The starting design is a 65-residue helical minibinder against the [ribosomal protein bS18]-alanine N-acetyltransferase from Fibrobacteraceae.

Target sequence: MLMSDFAMTIREMEEKDFAAVLEIQNATHFENWDEKALRNLWMKTYTFAFVAEAPDAQGEWKVAGYALFALAADEAELLAISTAPEFLRKGIASEIFAEGEEALADAGARNFYLEVREKNRAAIAFYQSLGFDKCGERREYYSDGENAVLMSRPL

Starting binder sequence: QRERFKIFNKIVRQLNKFLSELIEEGEEGKAIEIMREELEAAKEAGYIDKDEAEYALKKFRRRLR

Computed backbone of the complex, before any changes:
Amino acid sequence: MLMSDFAMTIREMEEKDFAAVLEIQNATHFENWDEKALRNLWMKTYTFAFVAEAPDAQGEWKVAGYALFALAADEAELLAISTAPEFLRKGIASEIFAEGEEALADAGARNFYLEVREKNRAAIAFYQSLGFDKCGERREYYSDGENAVLMSRPL
Amino acid sequence: QRERFKIFNKIVRQLNKFLSELIEEGEEGKAIEIMREELEAAKEAGYIDKDEAEYALKKFRRRLR
Repeated sequence: MLMSDFAMTIREMEEKDFAAVLEIQNATHFENWDEKALRNLWMKTYTFAFVAEAPDAQGEWKVAGYALFALAADEAELLAISTAPEFLRKGIASEIFAEGEEALADAGARNFYLEVREKNRAAIAFYQSLGFDKCGERREYYSDGENAVLMSRPL
Repeated sequence: QRERFKIFNKIVRQLNKFLSELIEEGEEGKAIEIMREELEAAKEAGYIDKDEAEYALKKFRRRLR
């Protein structure tokens, strides 16, 4: 059941999507993959990657968001998820995550993990809205000495 | 690609089950070494690639922390 009336289509990421994914990443993240790095990650058999397509203000359908996941055994990892700024607050990230969760469950996932900077309260709140709970921490995990919060959720 | 994932994941699941008793007995270092050796053997046999072996070992170590 969709959480929004806003039109969107979610599908597996294809090579043709890389330019749009990189544009979204550049607009929303501080440290980004270049195209070679994105292709290398996307090609790995254990990576599950999705895009959302949605109409912009002119009615033109564009890549509005993306997510990348990894899975080994029963443990999935959220590697990246982002929404283009012009498509924020339309439920796109939530819907991509739901599609990814379904695909990962079908592939055998039983739990999700992620790591996030302790001070990144907006990201933590967003992950909590997706059903993640804090489950631990790693002291001085990041290169600048910031702690990581570990978050998990069952499927 | 998804058929290759199924082979990879079956191997990792089987190794996790095989090593679970060692983990329960506190033999974590031994379990990690065996996991590494078995993943290398699976790679040498062509069942998994280098990236899959590295990722599986990373996740196995993470489960023990």

The binder rests its first and third helices against the target's strands and adjoining loops. In helix 1, F5 lies against target T45, Y46, F48 and L71, while F8, N9 and R13 meet the loop at target A72 and A73. Helix 3 sets Y55 against target Y46, A70 and A72, with salt bridges on either side. All structures and changes in binding described here come from prediction, not experiment.

## Trial 1: F5I+N9V

Binder F5 covers target T45, Y46, F48 and L71, and binder N9 hydrogen-bonds to the backbone of target A73. F5I+N9V ranks far worse than the start, which remains the working design. No reliable pose emerges. Losing the ring, the hydrogen bond or both could be responsible.

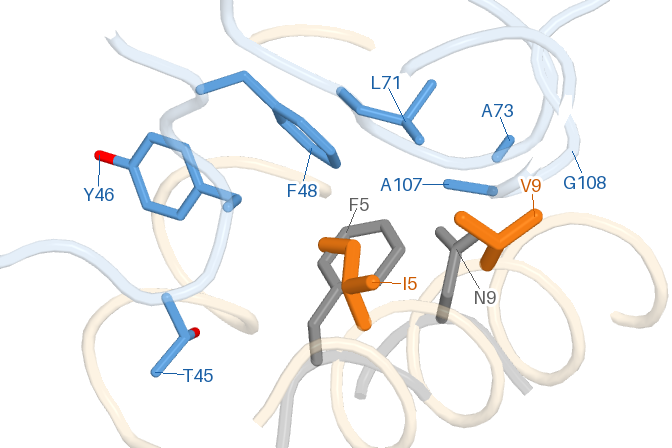
F5I+N9V near target Y46, F48, L71 and A73, with old side chains gray, new ones orange and target residues blue. Here and below, any dashes link polar atoms that lie close in one sampled model; only those that persist from model to model count as bonds in the text.

## Trial 2: Q1T+Y55M

Binder Q1 hydrogen-bonds to the backbone of target K44 and touches T45. Binder Y55 contacts target Y46, A70 and A72 and hydrogen-bonds to E77. Q1T+Y55M is predicted to impair binding severely and is dropped. The binder's placement becomes uncertain. Methionine lacks tyrosine's ring and hydroxyl, though either replacement may be at fault.

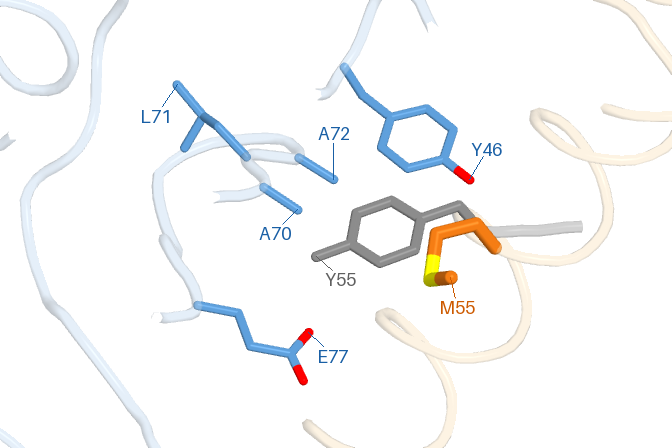
Y55M laid onto the earlier pose, near target Y46, A70, A72 and E77.

## Trial 3: R4Q

Binder R4 leans on target T45. R4Q leaves predicted binding about the same and is not kept. Glutamine still touches target T45, and binder R63 gains contact with target E75. The charge at position 4 seems dispensable.

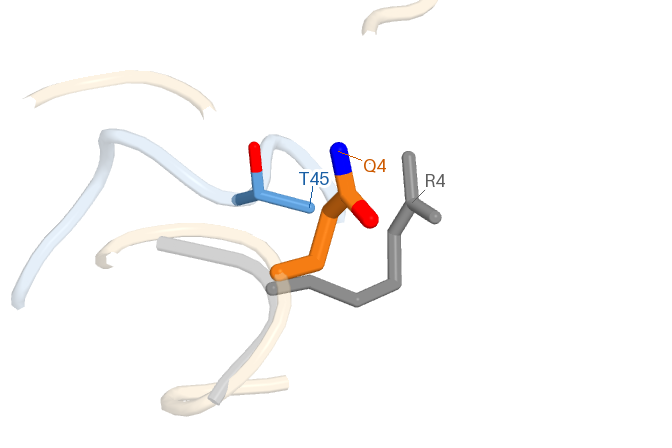
R4Q beside target T45.

## Trial 4: Q1Y+V12S+R63K

In the binder, Q1 meets target K44 and T45, V12 grazes target A73, and R63 forms a salt bridge with target D74. Q1Y+V12S+R63K ranks far worse and is discarded. Y1 makes no lasting contact, S12 rests on target A73, and K63 pairs with target E75 as binder K59 lets go. Binder F5, F8 and N9 gain contacts. The detached N-terminus may contribute, but its effect is not isolated.

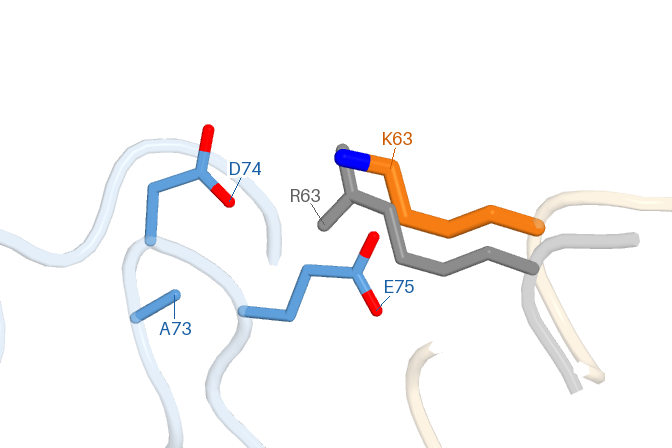
R63K near target A73, D74 and E75.

## Trial 5: N16V

Binder N16, in helix 1, only brushes target A73. N16V is predicted to improve binding and enters the working design. Valine has no stable contact with the target, but binder N9 now reaches target A72, and binder R63 takes over from K59 at target E75. The benefit is probably indirect, perhaps through how the helices settle.

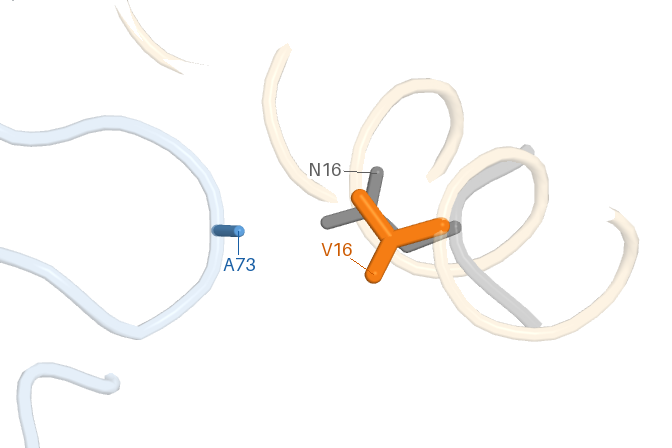
N16V near target A73.

## Trial 6: D51S

In helix 3, binder D51 lies against target K44 and forms a salt bridge with it. With D51S the design ranks worse, so aspartate stays. Serine still touches the lysine, which suggests that the charge pairing is what counts.

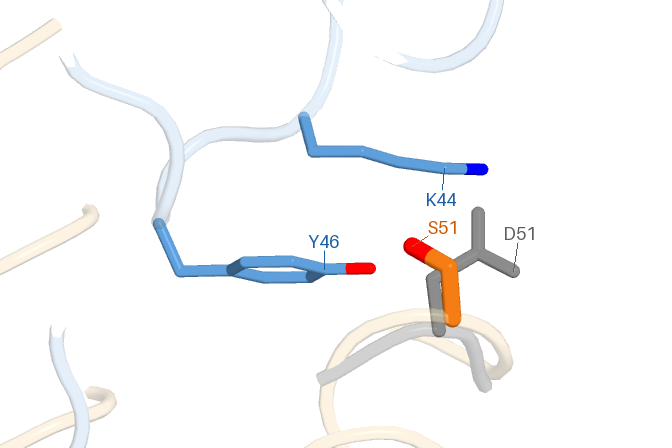
D51S with target K44 and Y46.

## Trial 7: F5Y+K59T

Binder F5 sits on target Y46, F48 and L71, and binder K59 now pairs with target E77. Predicted binding diminishes sharply with F5Y+K59T, and neither is retained. Y5 keeps the ring's contacts and T59 touches target A72, while binder R62 loses its salt bridge to target E115. A hydroxyl may be costly in this nonpolar patch, but the two effects cannot be separated.

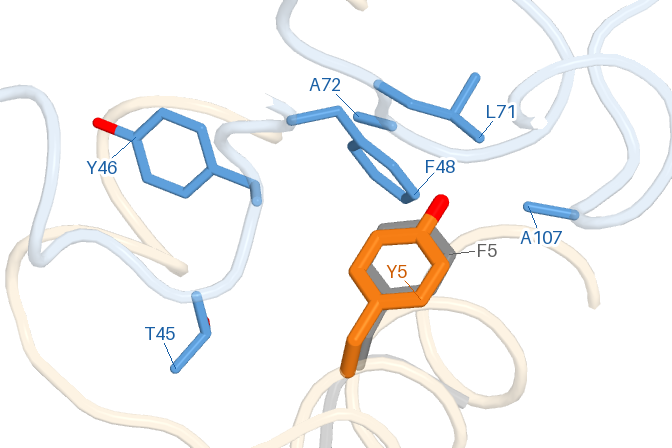
F5Y among target Y46, F48 and L71.

## Trial 8: V12D+R63K

Binder V12 skims target A73, and binder R63 bridges to target D74 and E75. V12D+R63K ranks far worse than the working design and is set aside. The complex has no dependable pose. Both variants containing R63K fare badly, but both also make position 12 polar, so the cause stays open.

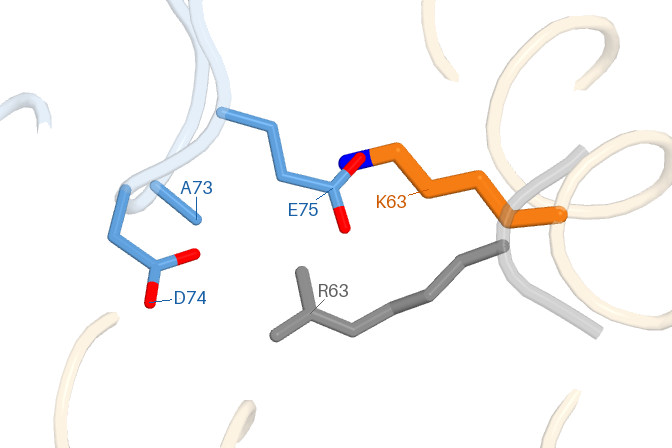
R63K laid onto the earlier pose, beside target D74 and E75.

## Trial 9: E52L

Binder E52 hydrogen-bonds to target T45. E52L is predicted to diminish binding greatly and is rejected. Leucine moves against target Y46 and A72, while binder R2, R4 and F5 lose contact with target F48, T45 and Y46, respectively. It likely unsettles helix 1, and a new hydrogen bond from binder D49 to target T45 does not appear to compensate.

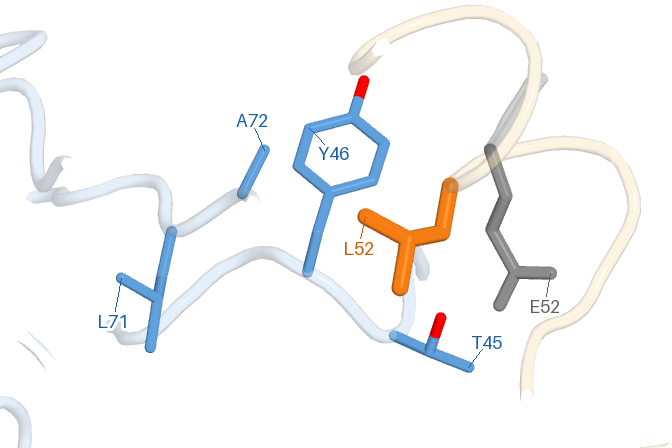
E52L near target T45, Y46 and A72.

## Trial 10: F5D

The ring of binder F5 meets target Y46, F48 and L71. F5D ranks far worse, and phenylalanine stays. The binder cannot be placed with confidence. Aspartate probably fails because it offers a small charged group to a broad hydrophobic surface.

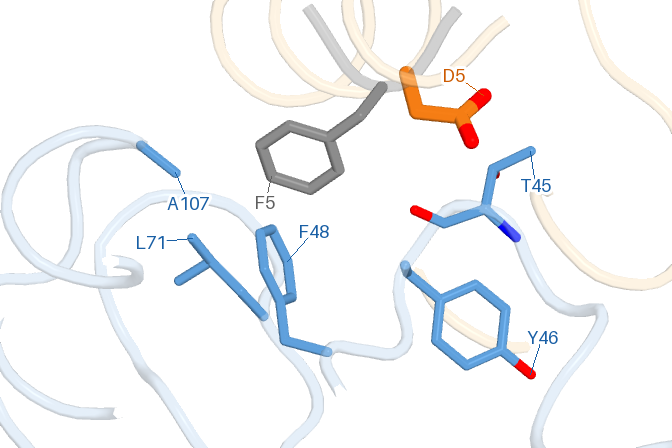
F5D laid onto the earlier pose, facing target Y46, F48 and L71.

## Trial 11: Y55K

Binder Y55 spans target Y46, A70 and A72 and hydrogen-bonds to target E77. Y55K is predicted to impair binding heavily and is not adopted. No trustworthy pose results. Lysine could in principle pair with the glutamate, but it presumably cannot stand in for the flat ring.

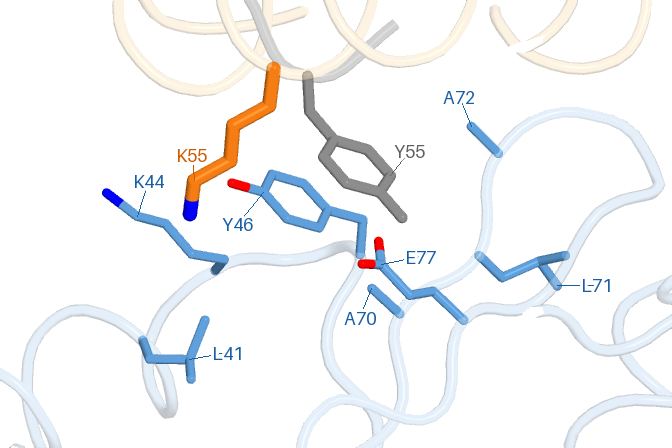
Y55K laid onto the earlier pose, near target Y46, A70, A72 and E77.

## Trial 12: A56G

Binder A56 lies in helix 3 without consistently touching the target. A56G ranks far worse, so alanine remains. Glycine makes no steady contact either, and target A72 gains binder K59 as a neighbor while losing binder N9. These shifts hardly explain the result. Glycine may destabilize the helix next to binder Y55.

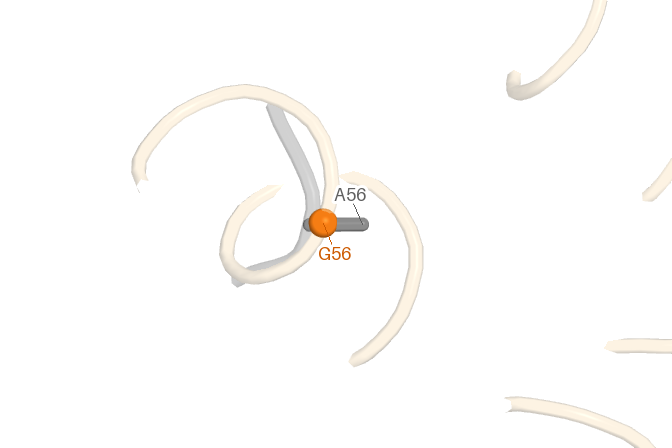
A56G, with no target residue close enough to draw.

## Trial 13: R13Y+Y55V

Binder R13 rests on target A73, and binder Y55 engages target Y46, A70, A72 and E77. Together, R13Y+Y55V greatly diminish predicted binding and are dropped. With the pose unresolved, contacts cannot show which replacement is responsible.

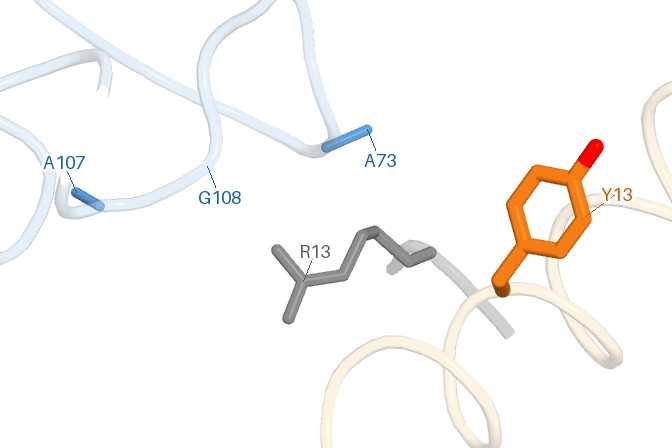
R13Y laid onto the earlier pose, near target A73, A107 and G108.

## Trial 14: Y55V

Here Y55V alone replaces the tyrosine that meets target Y46, A70, A72 and E77. It ranks far worse, leaving the working design unchanged. Again there is no convincing pose, so this replacement would suffice to explain the previous result. Valine is probably too short for the site, and it offers no side-chain hydrogen bond.

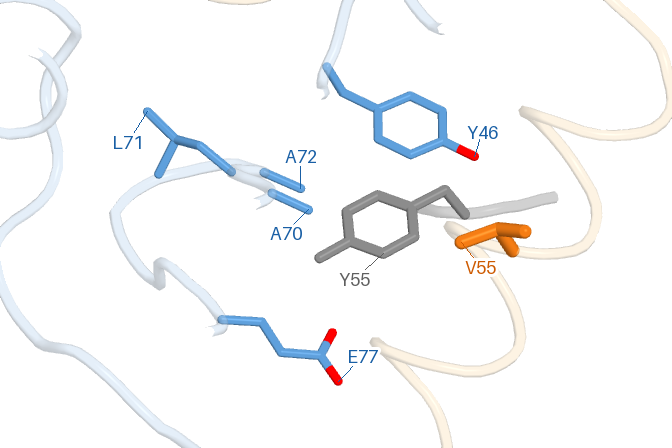
Y55V laid onto the earlier pose, facing target Y46, A70, A72 and E77.

## Trial 15: R2Y+F5Y+E52V

In the binder, R2 touches target F48, F5 covers target Y46, F48 and L71, and E52 hydrogen-bonds to target T45. R2Y+F5Y+E52V is predicted to impair binding strongly and is discarded. Its docking is uncertain. The result echoes the earlier trials with F5Y and E52L without singling out a cause.

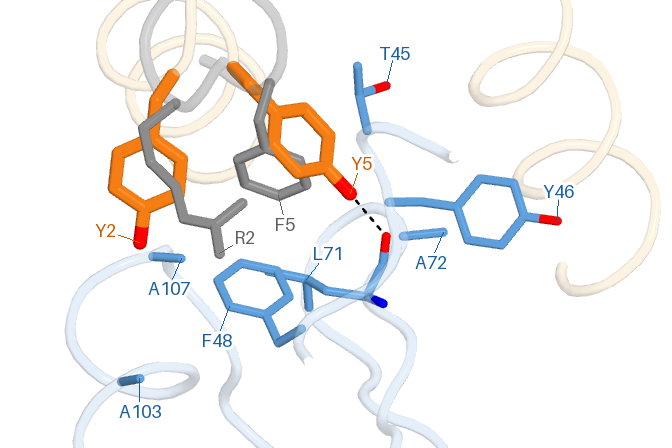
R2Y+F5Y near target T45, Y46, F48 and L71.

## Trial 16: Q1K+G29D+K59V

Binder Q1 bonds to the backbone of target K44 and touches T45. Binder G29, in helix 2, has no regular target contact, and binder K59 pairs with target E77. Q1K+G29D+K59V is predicted to boost binding, and all three join the working design.

K1 hydrogen-bonds to the backbone of target W42, K44 and T47, and V59 nestles against target A72 and E75. D29 stays off the interface. Binder R62 loses its bridge to target E115 but also leaves the like-charged target R138. Lysine's ability to engage backbone carbonyls and valine's compact packing are both plausible contributors, though neither is tested alone.

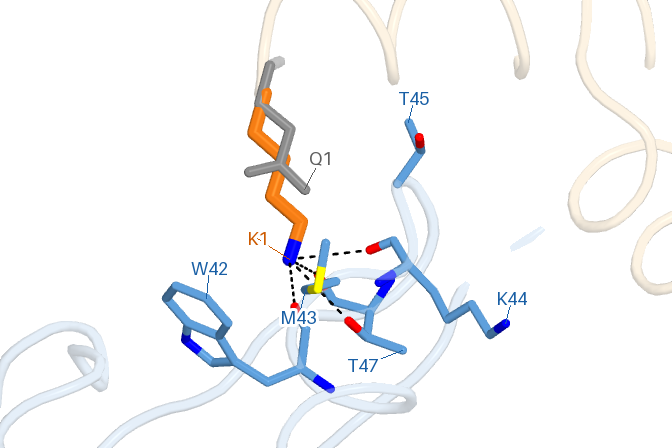
Q1K beside target W42, K44, T45 and T47.

## Trial 17: K1Y+V59L

Binder K1 holds the backbone of target W42, K44 and T47, while binder V59 contacts target A72 and E75. K1Y+V59L ranks worse and is not carried forward. Y1 has no lasting contact, as in trial 4, and L59 retains only target A72. The lost hydrogen bonds, a poorer fit for leucine or both may be the reason.

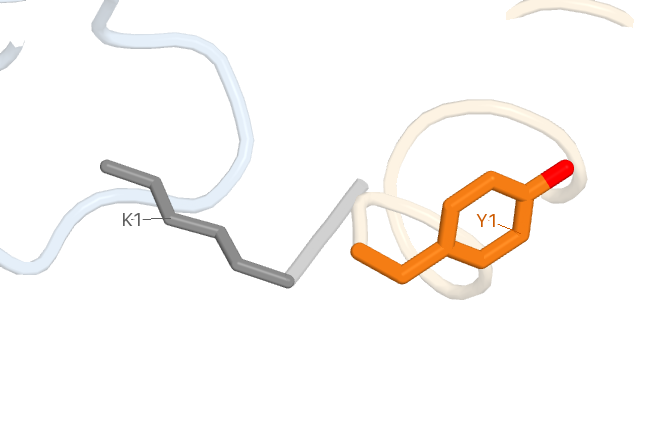
K1Y with the old binder laid onto the new pose and no target residue near enough to draw.

## Trial 18: E28I+R63V

Binder E28 sits off the interface in helix 2, and binder R63 forms salt bridges with target D74 and E75. E28I+R63V ranks better and becomes the working design. V63 still lies against target E75, I28 makes no steady contact, and binder R62 loses a salt bridge to target E77. The contacts do not account for the gain, which might arise within the binder's own fold.

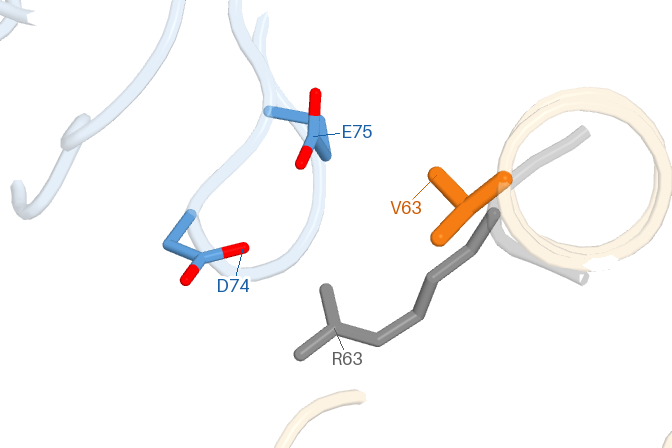
R63V next to target D74 and E75.

## Trial 19: E33Q+R65Q

Neither binder E33, in helix 2, nor the terminal R65 is in stable contact with the target. Predicted binding improves with E33Q+R65Q, and both are kept. The glutamines also stay clear of the target, but binder R62 regains its salt bridge with target E77. An altered charge distribution may favor that pairing.

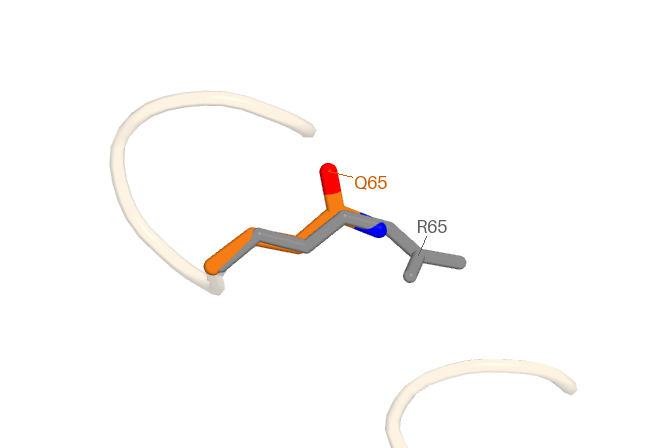
R65Q, with no target residue within drawing distance.

## The final design

The best design comes from trial 19 and ranks far better than the start, with a confidently predicted interface. It carries Q1K+N16V+E28I+G29D+E33Q+K59V+R63V+R65Q.

Final binder sequence: KRERFKIFNKIVRQLVKFLSELIEEGEIDKAIQIMREELEAAKEAGYIDKDEAEYALKVFRRVLQ

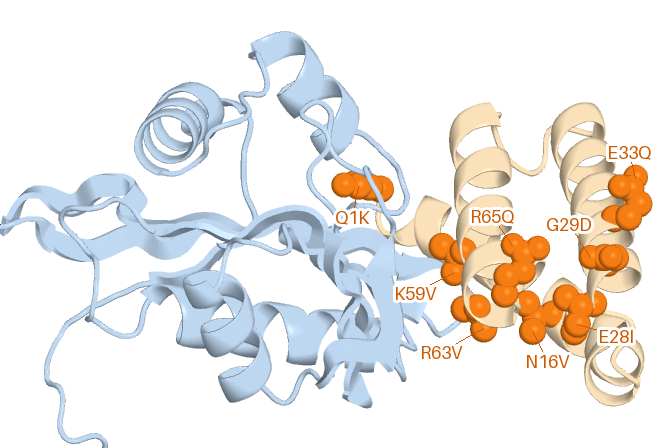
The final complex, with the target pale blue, the binder pale orange and side chains that differ from the start as orange spheres.

## What this target wants from a binder

The predictions favor an aromatic pair at the center: binder F5 on target Y46, F48 and L71, and binder Y55 on target Y46, A70 and A72, hydrogen-bonded to target E77. Every variant that alters either ranks far worse.

Around the target's K44 and T45 loop, they favor polar partners: binder D51 for a salt bridge, E52 for a hydrogen bond and K1 for bonds to the backbone. Near target E75, valines at binder positions 59 and 63 serve despite the acidic surroundings, with binder R62 pairing to target E77. The support for K1 and these valines comes only from combined replacements. Positions without steady target contact matter too, with valine preferred to asparagine at binder position 16.

In the binder, the predictions argue against aspartate at 5, lysine or valine at 55, serine at 51, leucine at 52 and glycine at 56. Less certainly, they also disfavor tyrosine at 1 or 5 and a polar residue at 12.